Q: What surface does this binder cover? The target is a response regulatory domain-containing protein from Pseudomonadota.

Its sequence is: MMSPKKKILVIDDDEAVFGFLHIKIGYLYELVTTTEPELALDLAVSEAPDLVLCDIDMPGKSGGDLAVEFLECEALRHIPFAYLTSFVSPQEVRDLRGNVGGRRGLAKTTQAPEMIQIIEQLLH

The starting design, a 63-residue minibinder, is: MMTEEERRRERKFKFLIEMLPELIEIMEEVIENIEDPEEREELLEEIAEFMVKVAERLRRLIQ

Modelled complex:
Amino acid sequence: MMSPKKKILVIDDDEAVFGFLHIKIGYLYELVTTTEPELALDLAVSEAPDLVLCDIDMPGKSGGDLAVEFLECEALRHIPFAYLTSFVSPQEVRDLRGNVGGRRGLAKTTQAPEMIQIIEQLLH
Amino acid sequence: MMTEEERRRERKFKFLIEMLPELIEIMEEVIENIEDPEEREELLEEIAEFMVKVAERLRRLIQ
Repeated sequence: MMSPKKKILVIDDDEAVFGFLHIKIGYLYELVTTTEPELALDLAVSEAPDLVLCDIDMPGKSGGDLAVEFLECEALRHIPFAYLTSFVSPQEVRDLRGNVGGRRGLAKTTQAPEMIQIIEQLLH
Repeated sequence: MMTEEERRRERKFKFLIEMLPELIEIMEEVIENIEDPEEREELLEEIAEFMVKVAERLRRLIQ
């Protein structure tokens, strides 16, 4: 019997990110996606993801605002939360030792093998 | 002087362009590593369909 896939909630105002992630990692993980940061907390409660990947630079409510909201919500603060960003390259994230904006970060263009390694670290 | 909206549009455009070589690399990996011809064709078709969507988004950003 195969174990169920880990579930990742992806929050990004650009749905092209969702298609790109699906191609790179969708065979290993179940991706739940939203372009609307205002829906993120409700979706996290209903879907119970194992990890949240959240874009930093979204119009209206930023990834930083959401990070605070997740931390302040008792039902959600146990879920690992990392930034998913196009502001910095994979090399720049490595130079920052994975710390972007005071939290773990992942570049959107990180190639699949490295992305999977980082996600597995965040899930552990 | 660029507005904040123009900077966001430029970043989006650049990200879409940067996807394309990575999508091509993934297609090459599928060709090399997926032995089942039906599975290989399905994966390649999925990637190709997404590349069309990327191209359409790039075109809209140029206008």

A: The binder lays two helices over a target helix and the loops around it. That target helix presents a nonpolar patch of Ala16, Val17, Gly19, Phe20 and Ile23, with His22 and Lys24 alongside. The target's loops add the acidic Asp13, Asp14 and Asp57, along with Pro59, Phe87 and the stretch from Lys108 to Gln111. All structures and binding effects described here are computed predictions, not measurements.

Q: Each design is compared with the reference, the best so far, which begins as the starting sequence. What does F50D do in the binder's second helix?

A: It is predicted to be strongly deleterious. The binder's Phe50 rests on the target's Gly19, Phe20 and Ile23, and with aspartate there, no reliable binding pose emerges. Glycine leaves room for a broad ring to lie against a helix. A short, charged side chain probably fails to fill that space and is costly to bury.

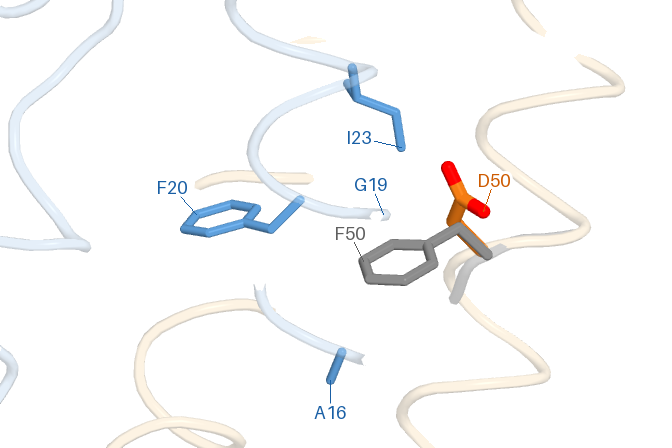
F50D is overlaid on the reference pose near the target's Ala16, Gly19, Phe20 and Ile23, with the old side chain gray, the new one orange and target residues blue. In every panel, a dashed line is a polar contact in that particular model; some don't hold up in repeat predictions, and the text doesn't count them.

Q: And L16G, in the first helix?

A: This design scores far below the reference. The binder's Leu16 only grazes the target's Ala16, so lost contact hardly explains why the complex becomes uncertain. Glycine removes the side chain and makes the backbone more flexible, which may weaken the binder's own helical structure.

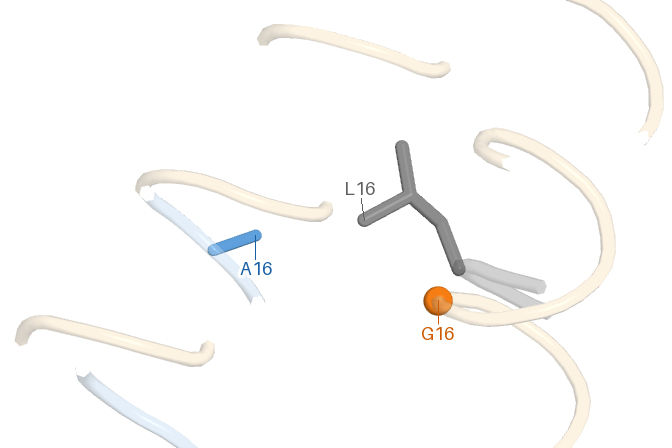
L16G is shown beside the target's Ala16.

Q: How does L43F fare?

A: It is predicted to be neutral. Neither leucine nor phenylalanine at this second-helix position keeps a steady contact with the target. The binder's Arg8 picks up some packing against the target's Asp57, with no evident benefit, and the reference stays as it is.

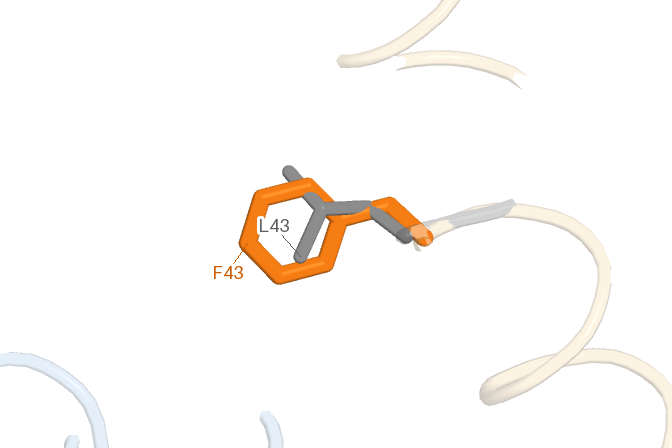
L43F is shown with no target residue close enough to draw.

Q: What about R11Y together with E22F?

A: The modelled interface deteriorates sharply. In the first helix, Arg11 forms a salt bridge with the target's Asp57 and leans on its Phe87, while Glu22 lies against the target's Phe20 and pairs with its Lys24. Aromatic rings can replace neither salt bridge, and the design has no dependable pose. Either mutation, or both, could be responsible.

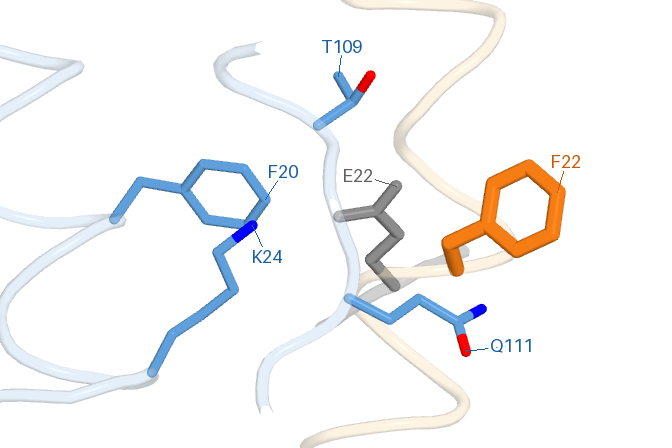
E22F is overlaid on the reference pose near the target's Phe20, Lys24, Thr109 and Gln111.

Q: What happens with R8T and E22K?

A: The pair is expected to hurt badly. The binder's Arg8 bridges to the target's Asp13 and Asp57, hydrogen-bonds to the Asp57 backbone and rests on Pro59. Threonine has neither the reach nor the charge for that role, and Lys22 puts a positive charge where the target's Lys24 had an acidic partner. No convincing pose remains, and this design cannot separate the two effects.

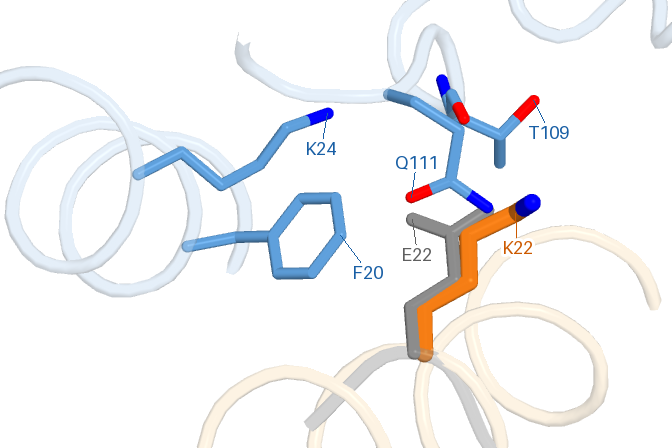
E22K is shown with the target's Phe20, Lys24, Thr109 and Gln111.

Q: R8K keeps the charge. How does it do alongside M19S?

A: The design scores below the reference. Lys8 only brushes the target's Asp13, Asp57 and Pro59, perhaps because a single amino group cannot span partners as arginine's broad guanidinium can. The binder's Met19 covers the target's Ala16 and Phe20, whereas the smaller Ser19 keeps only Phe20.

Other contacts shift too. The binder's Glu46 and Lys53 gain packing on the target's Ile23 and Ala16, respectively. Meanwhile, its Glu22 leaves Phe20, Ile26 leaves Lys24, and Glu25 loses a hydrogen bond to Gln111. Neither mutation can be blamed individually.

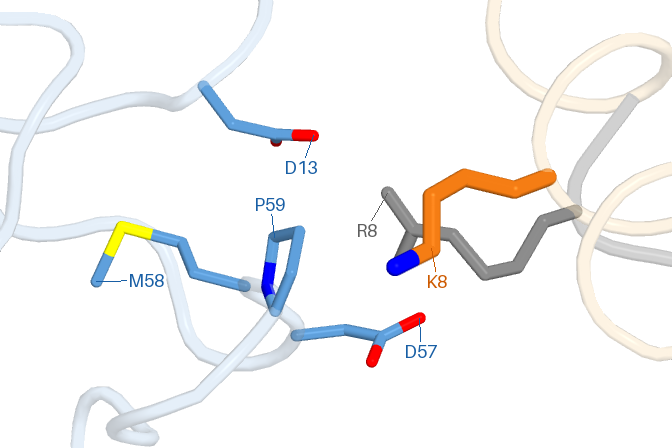
R8K is shown with the target's Asp13, Asp57, Met58 and Pro59.

Q: What does E22K do by itself?

A: Alone, it is predicted to be highly deleterious. Glu22's salt bridge to the target's Lys24 is no longer possible, and the binder finds no well-defined placement. Repulsion between the two lysines is a plausible cause. This mutation is therefore enough to account for the earlier result with R8T, leaving the effect of that threonine unknown.

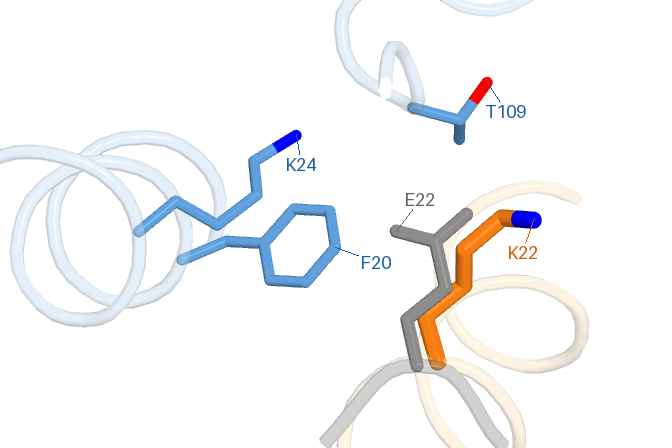
E22K is shown with the target's Phe20, Lys24 and Thr109.

Q: How about L23M, one nonpolar residue for another?

A: It is expected to hurt. At binder position 23, both leucine and methionine sit against the target's Phe20 and Ile23, so the contacts do not explain the decline. Branched leucine may fit the patch more snugly than the more flexible methionine.

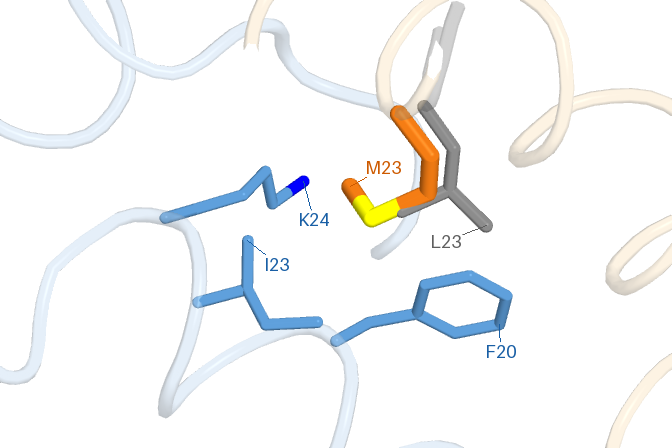
L23M is shown with the target's Phe20, Ile23 and Lys24.

Q: And methionine at position 22, E22M?

A: The modelled interface deteriorates. Met22 still lies on the target's Phe20 and also reaches Thr109 and Gln111, but the salt bridge to Lys24 is gone. The binder's Ile26 loses its packing on that lysine too, and its Glu4 comes close to the like-charged target Asp57. Extra nonpolar contact apparently does not make up for a polar partner at this edge of the patch.

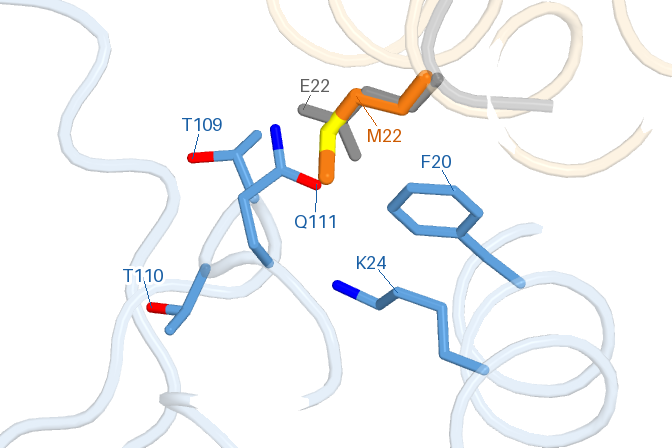
E22M is shown with the target's Phe20, Lys24, Thr109, Thr110 and Gln111.

Q: What comes of combining F15S with E22K?

A: This design scores far below the reference. The binder's Phe15 nestles among the target's Val17, Phe20, Lys108 and Thr109, a space serine could scarcely fill, and Lys22 again reverses the charge near the target's Lys24. The pose is unresolved. Since E22K does that alone, the result says little about position 15.

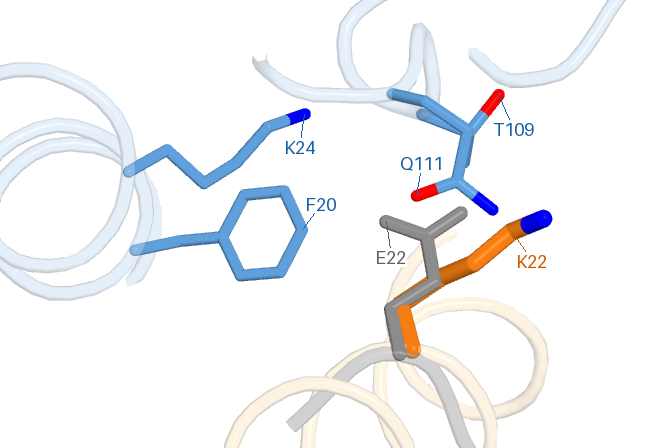
E22K is shown with the target's Phe20, Lys24, Thr109 and Gln111.

Q: And M19F with E22T?

A: A large deleterious effect is predicted, with no trustworthy pose. A rigid ring may fit poorly where the binder's Met19 meets the target's Ala16 and Phe20. Threonine is shorter than Glu22, cannot form its salt bridge to the target's Lys24, and is less suited to a helix. The share of each mutation is unknown.

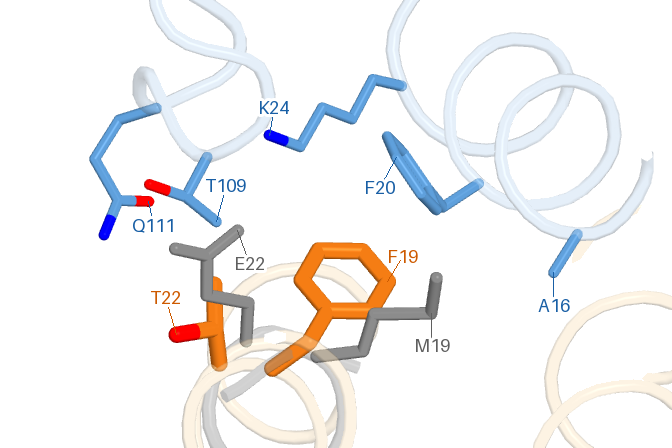
E22T and M19F are shown with the target's Ala16, Phe20, Lys24, Thr109 and Gln111.

Q: What is the result for E22Q with L58M?

A: The modelled interface improves, and this design becomes the reference. Gln22 stays on the target's Phe20, exchanges the Lys24 salt bridge for a hydrogen bond, packs against Gln111 and hydrogen-bonds to the backbone of Thr109. Glutamine has glutamate's length but can donate as well as accept hydrogen bonds, which suggests that reach and polar bonding matter more here than negative charge.

The gain comes even though the binder's Glu25 loses its bond to the target's Gln111, Ile26 leaves Lys24, and Glu4 approaches Asp57. Binder position 58 has no lasting target contact as leucine or methionine. Gln22 thus offers the more visible explanation, but the two mutations are not separated, and both carry forward.

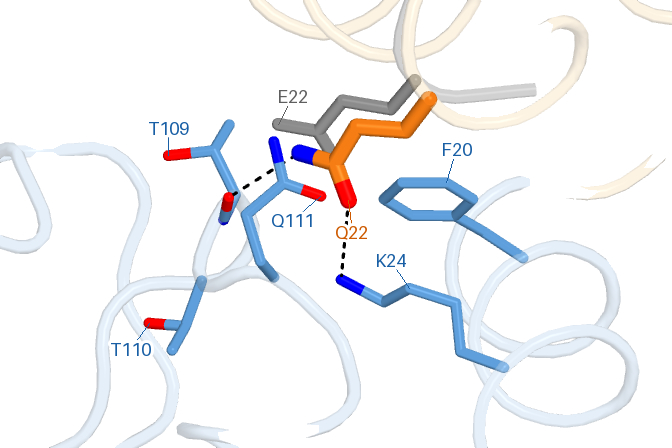
E22Q is shown with the target's Phe20, Lys24, Thr109, Thr110 and Gln111.

Q: On that background, what does F15L do?

A: It is predicted to be beneficial and joins the reference. Of the phenylalanine's target partners, Val17, Phe20, Lys108 and Thr109, the leucine keeps only Lys108. The binder's Met19 regains steady packing on the target's Ala16, while its Arg11 loses Phe87. These contacts do not readily explain an improvement, though a smaller nonpolar side chain may let the helix settle more comfortably.

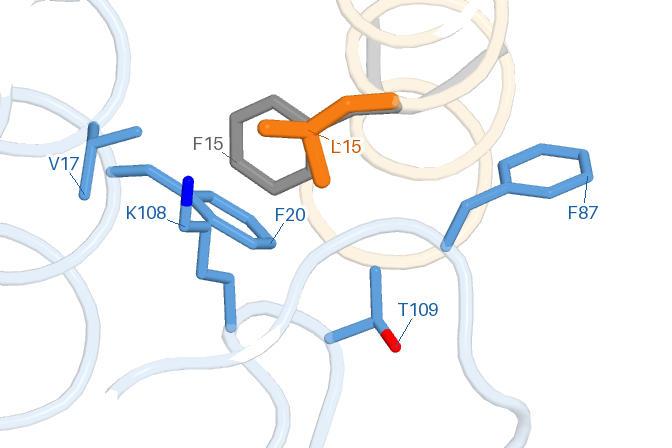
F15L is shown with the target's Val17, Phe20, Phe87, Lys108 and Thr109.

Q: How do L16V and Q22N fare together?

A: They are expected to hurt severely, and no clear binding pose is found. Asparagine keeps the amide of the binder's Gln22 but is one carbon shorter, so it may fall short of the target's Phe20, Gln111 and Thr109 backbone. The binder's Leu16 has little contact to lose, but valine favors helices less than leucine does. Both explanations remain open.

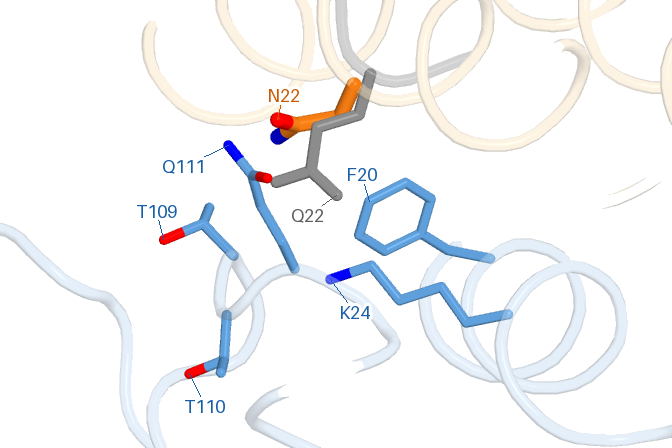
Q22N is shown with the target's Phe20, Lys24, Thr109, Thr110 and Gln111.

Q: What about M27K and R57H?

A: The combination is predicted to be neutral and is not kept. Binder position 27 has no regular target partner before or after. In the second helix, Arg57 forms a salt bridge with the target's Asp14, whereas His57 merely skims Asp14 and Ala16. That bridge looks dispensable, unless Lys27 somehow offsets its loss.

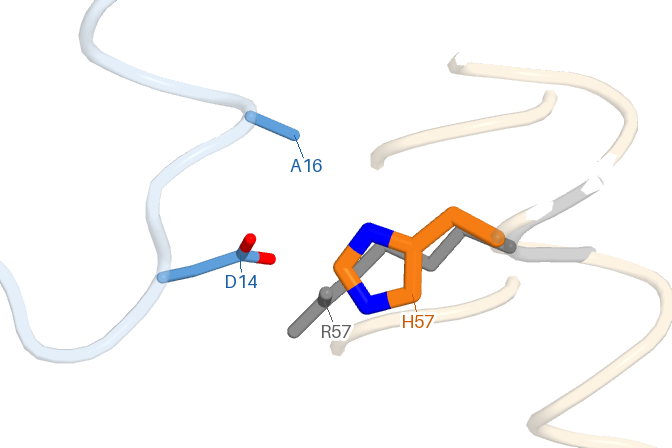
R57H is shown with the target's Asp14 and Ala16.

Q: And I31R, in the first helix?

A: It is expected to help, and it enters the reference. Neither isoleucine nor arginine here contacts the target consistently, although the binder's Arg11 recovers its packing on the target's Phe87. Direct contacts leave the gain unexplained. Arginine could be acting through the binder's helix stability or overall charge.

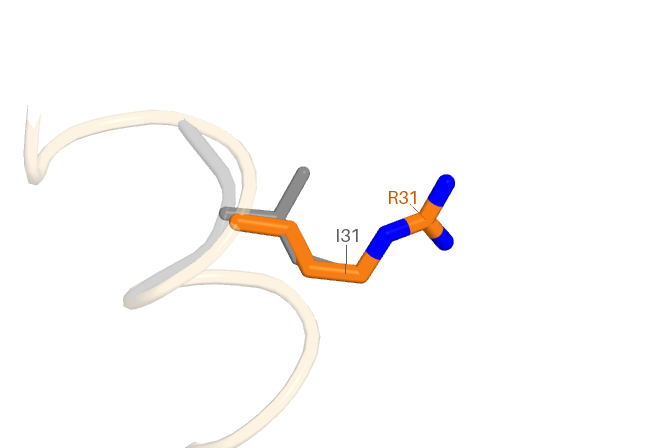
I31R is shown with no target residue close enough to draw.

Q: What do L16T and F50A do?

A: The design scores far below the reference. The binder's Phe50 by now covers the target's Ala16, Gly19, Phe20 and Ile23, while Ala50 makes only glancing contact with Gly19 and Ile23. Thr16 loses leucine's slight touch on the target's Ala16. The binder's Met19 gains the target's Val17, but its Glu46 loses a hydrogen bond to His22. Uncovering the nonpolar patch is a likely cost, consistent with F50D, though L16G suggests that replacing Leu16 could contribute too.

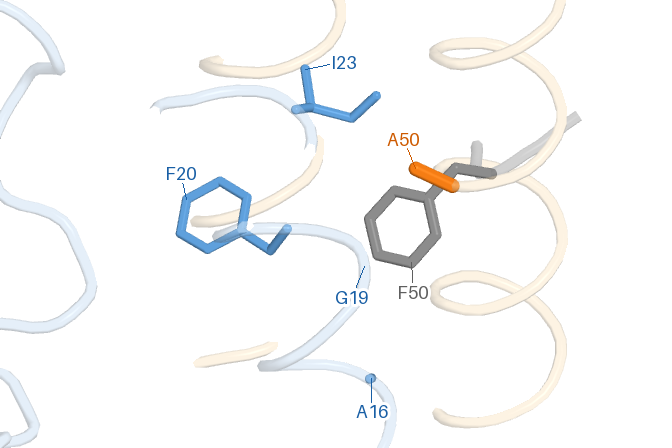
F50A is shown with the target's Ala16, Gly19, Phe20 and Ile23.

Q: Which design comes out best overall?

A: The one carrying F15L, E22Q, I31R and L58M. It scores far above the starting design, and its interface is predicted with confidence.

Its sequence is: MMTEEERRRERKFKLLIEMLPQLIEIMEEVRENIEDPEEREELLEEIAEFMVKVAERMRRLIQ

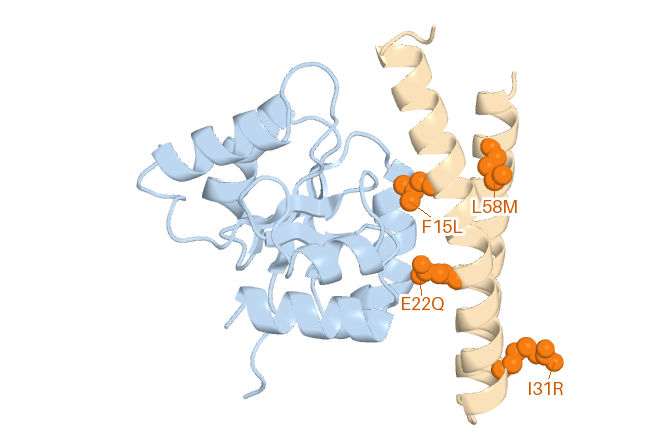
The final complex shows the target in pale blue and the binder in pale orange, with side chains that differ from the start as orange spheres.

Q: What does this target want from a binder?

A: The predictions favor nonpolar cover over the target's Ala16, Gly19, Phe20 and Ile23. The binder supplies it with a large ring at Phe50, supported by Met19, Leu23, Ile26 and Ile47. Leucine is preferred to methionine at binder position 23, and to phenylalanine at position 15, beside the target's Lys108.

At the rim, the predictions favor a long polar side chain at binder position 22, where glutamine in the best design hydrogen-bonds to the target's Lys24 and Thr109 backbone. The acidic loops are met by positive binder residues, with Arg8 and Arg11 on the target's Asp57 and Lys12 on its Asp13, although none is tested alone. The binder's Glu46 bonds to the target's His22, while the bridge from its Arg57 to Asp14 seems less important.

Away from the interface, the predictions favor Arg31, for unclear reasons. They argue against a small or charged residue at binder position 50, lysine or a purely nonpolar side chain at 22, and replacing Leu16, which appears to matter despite hardly touching the target.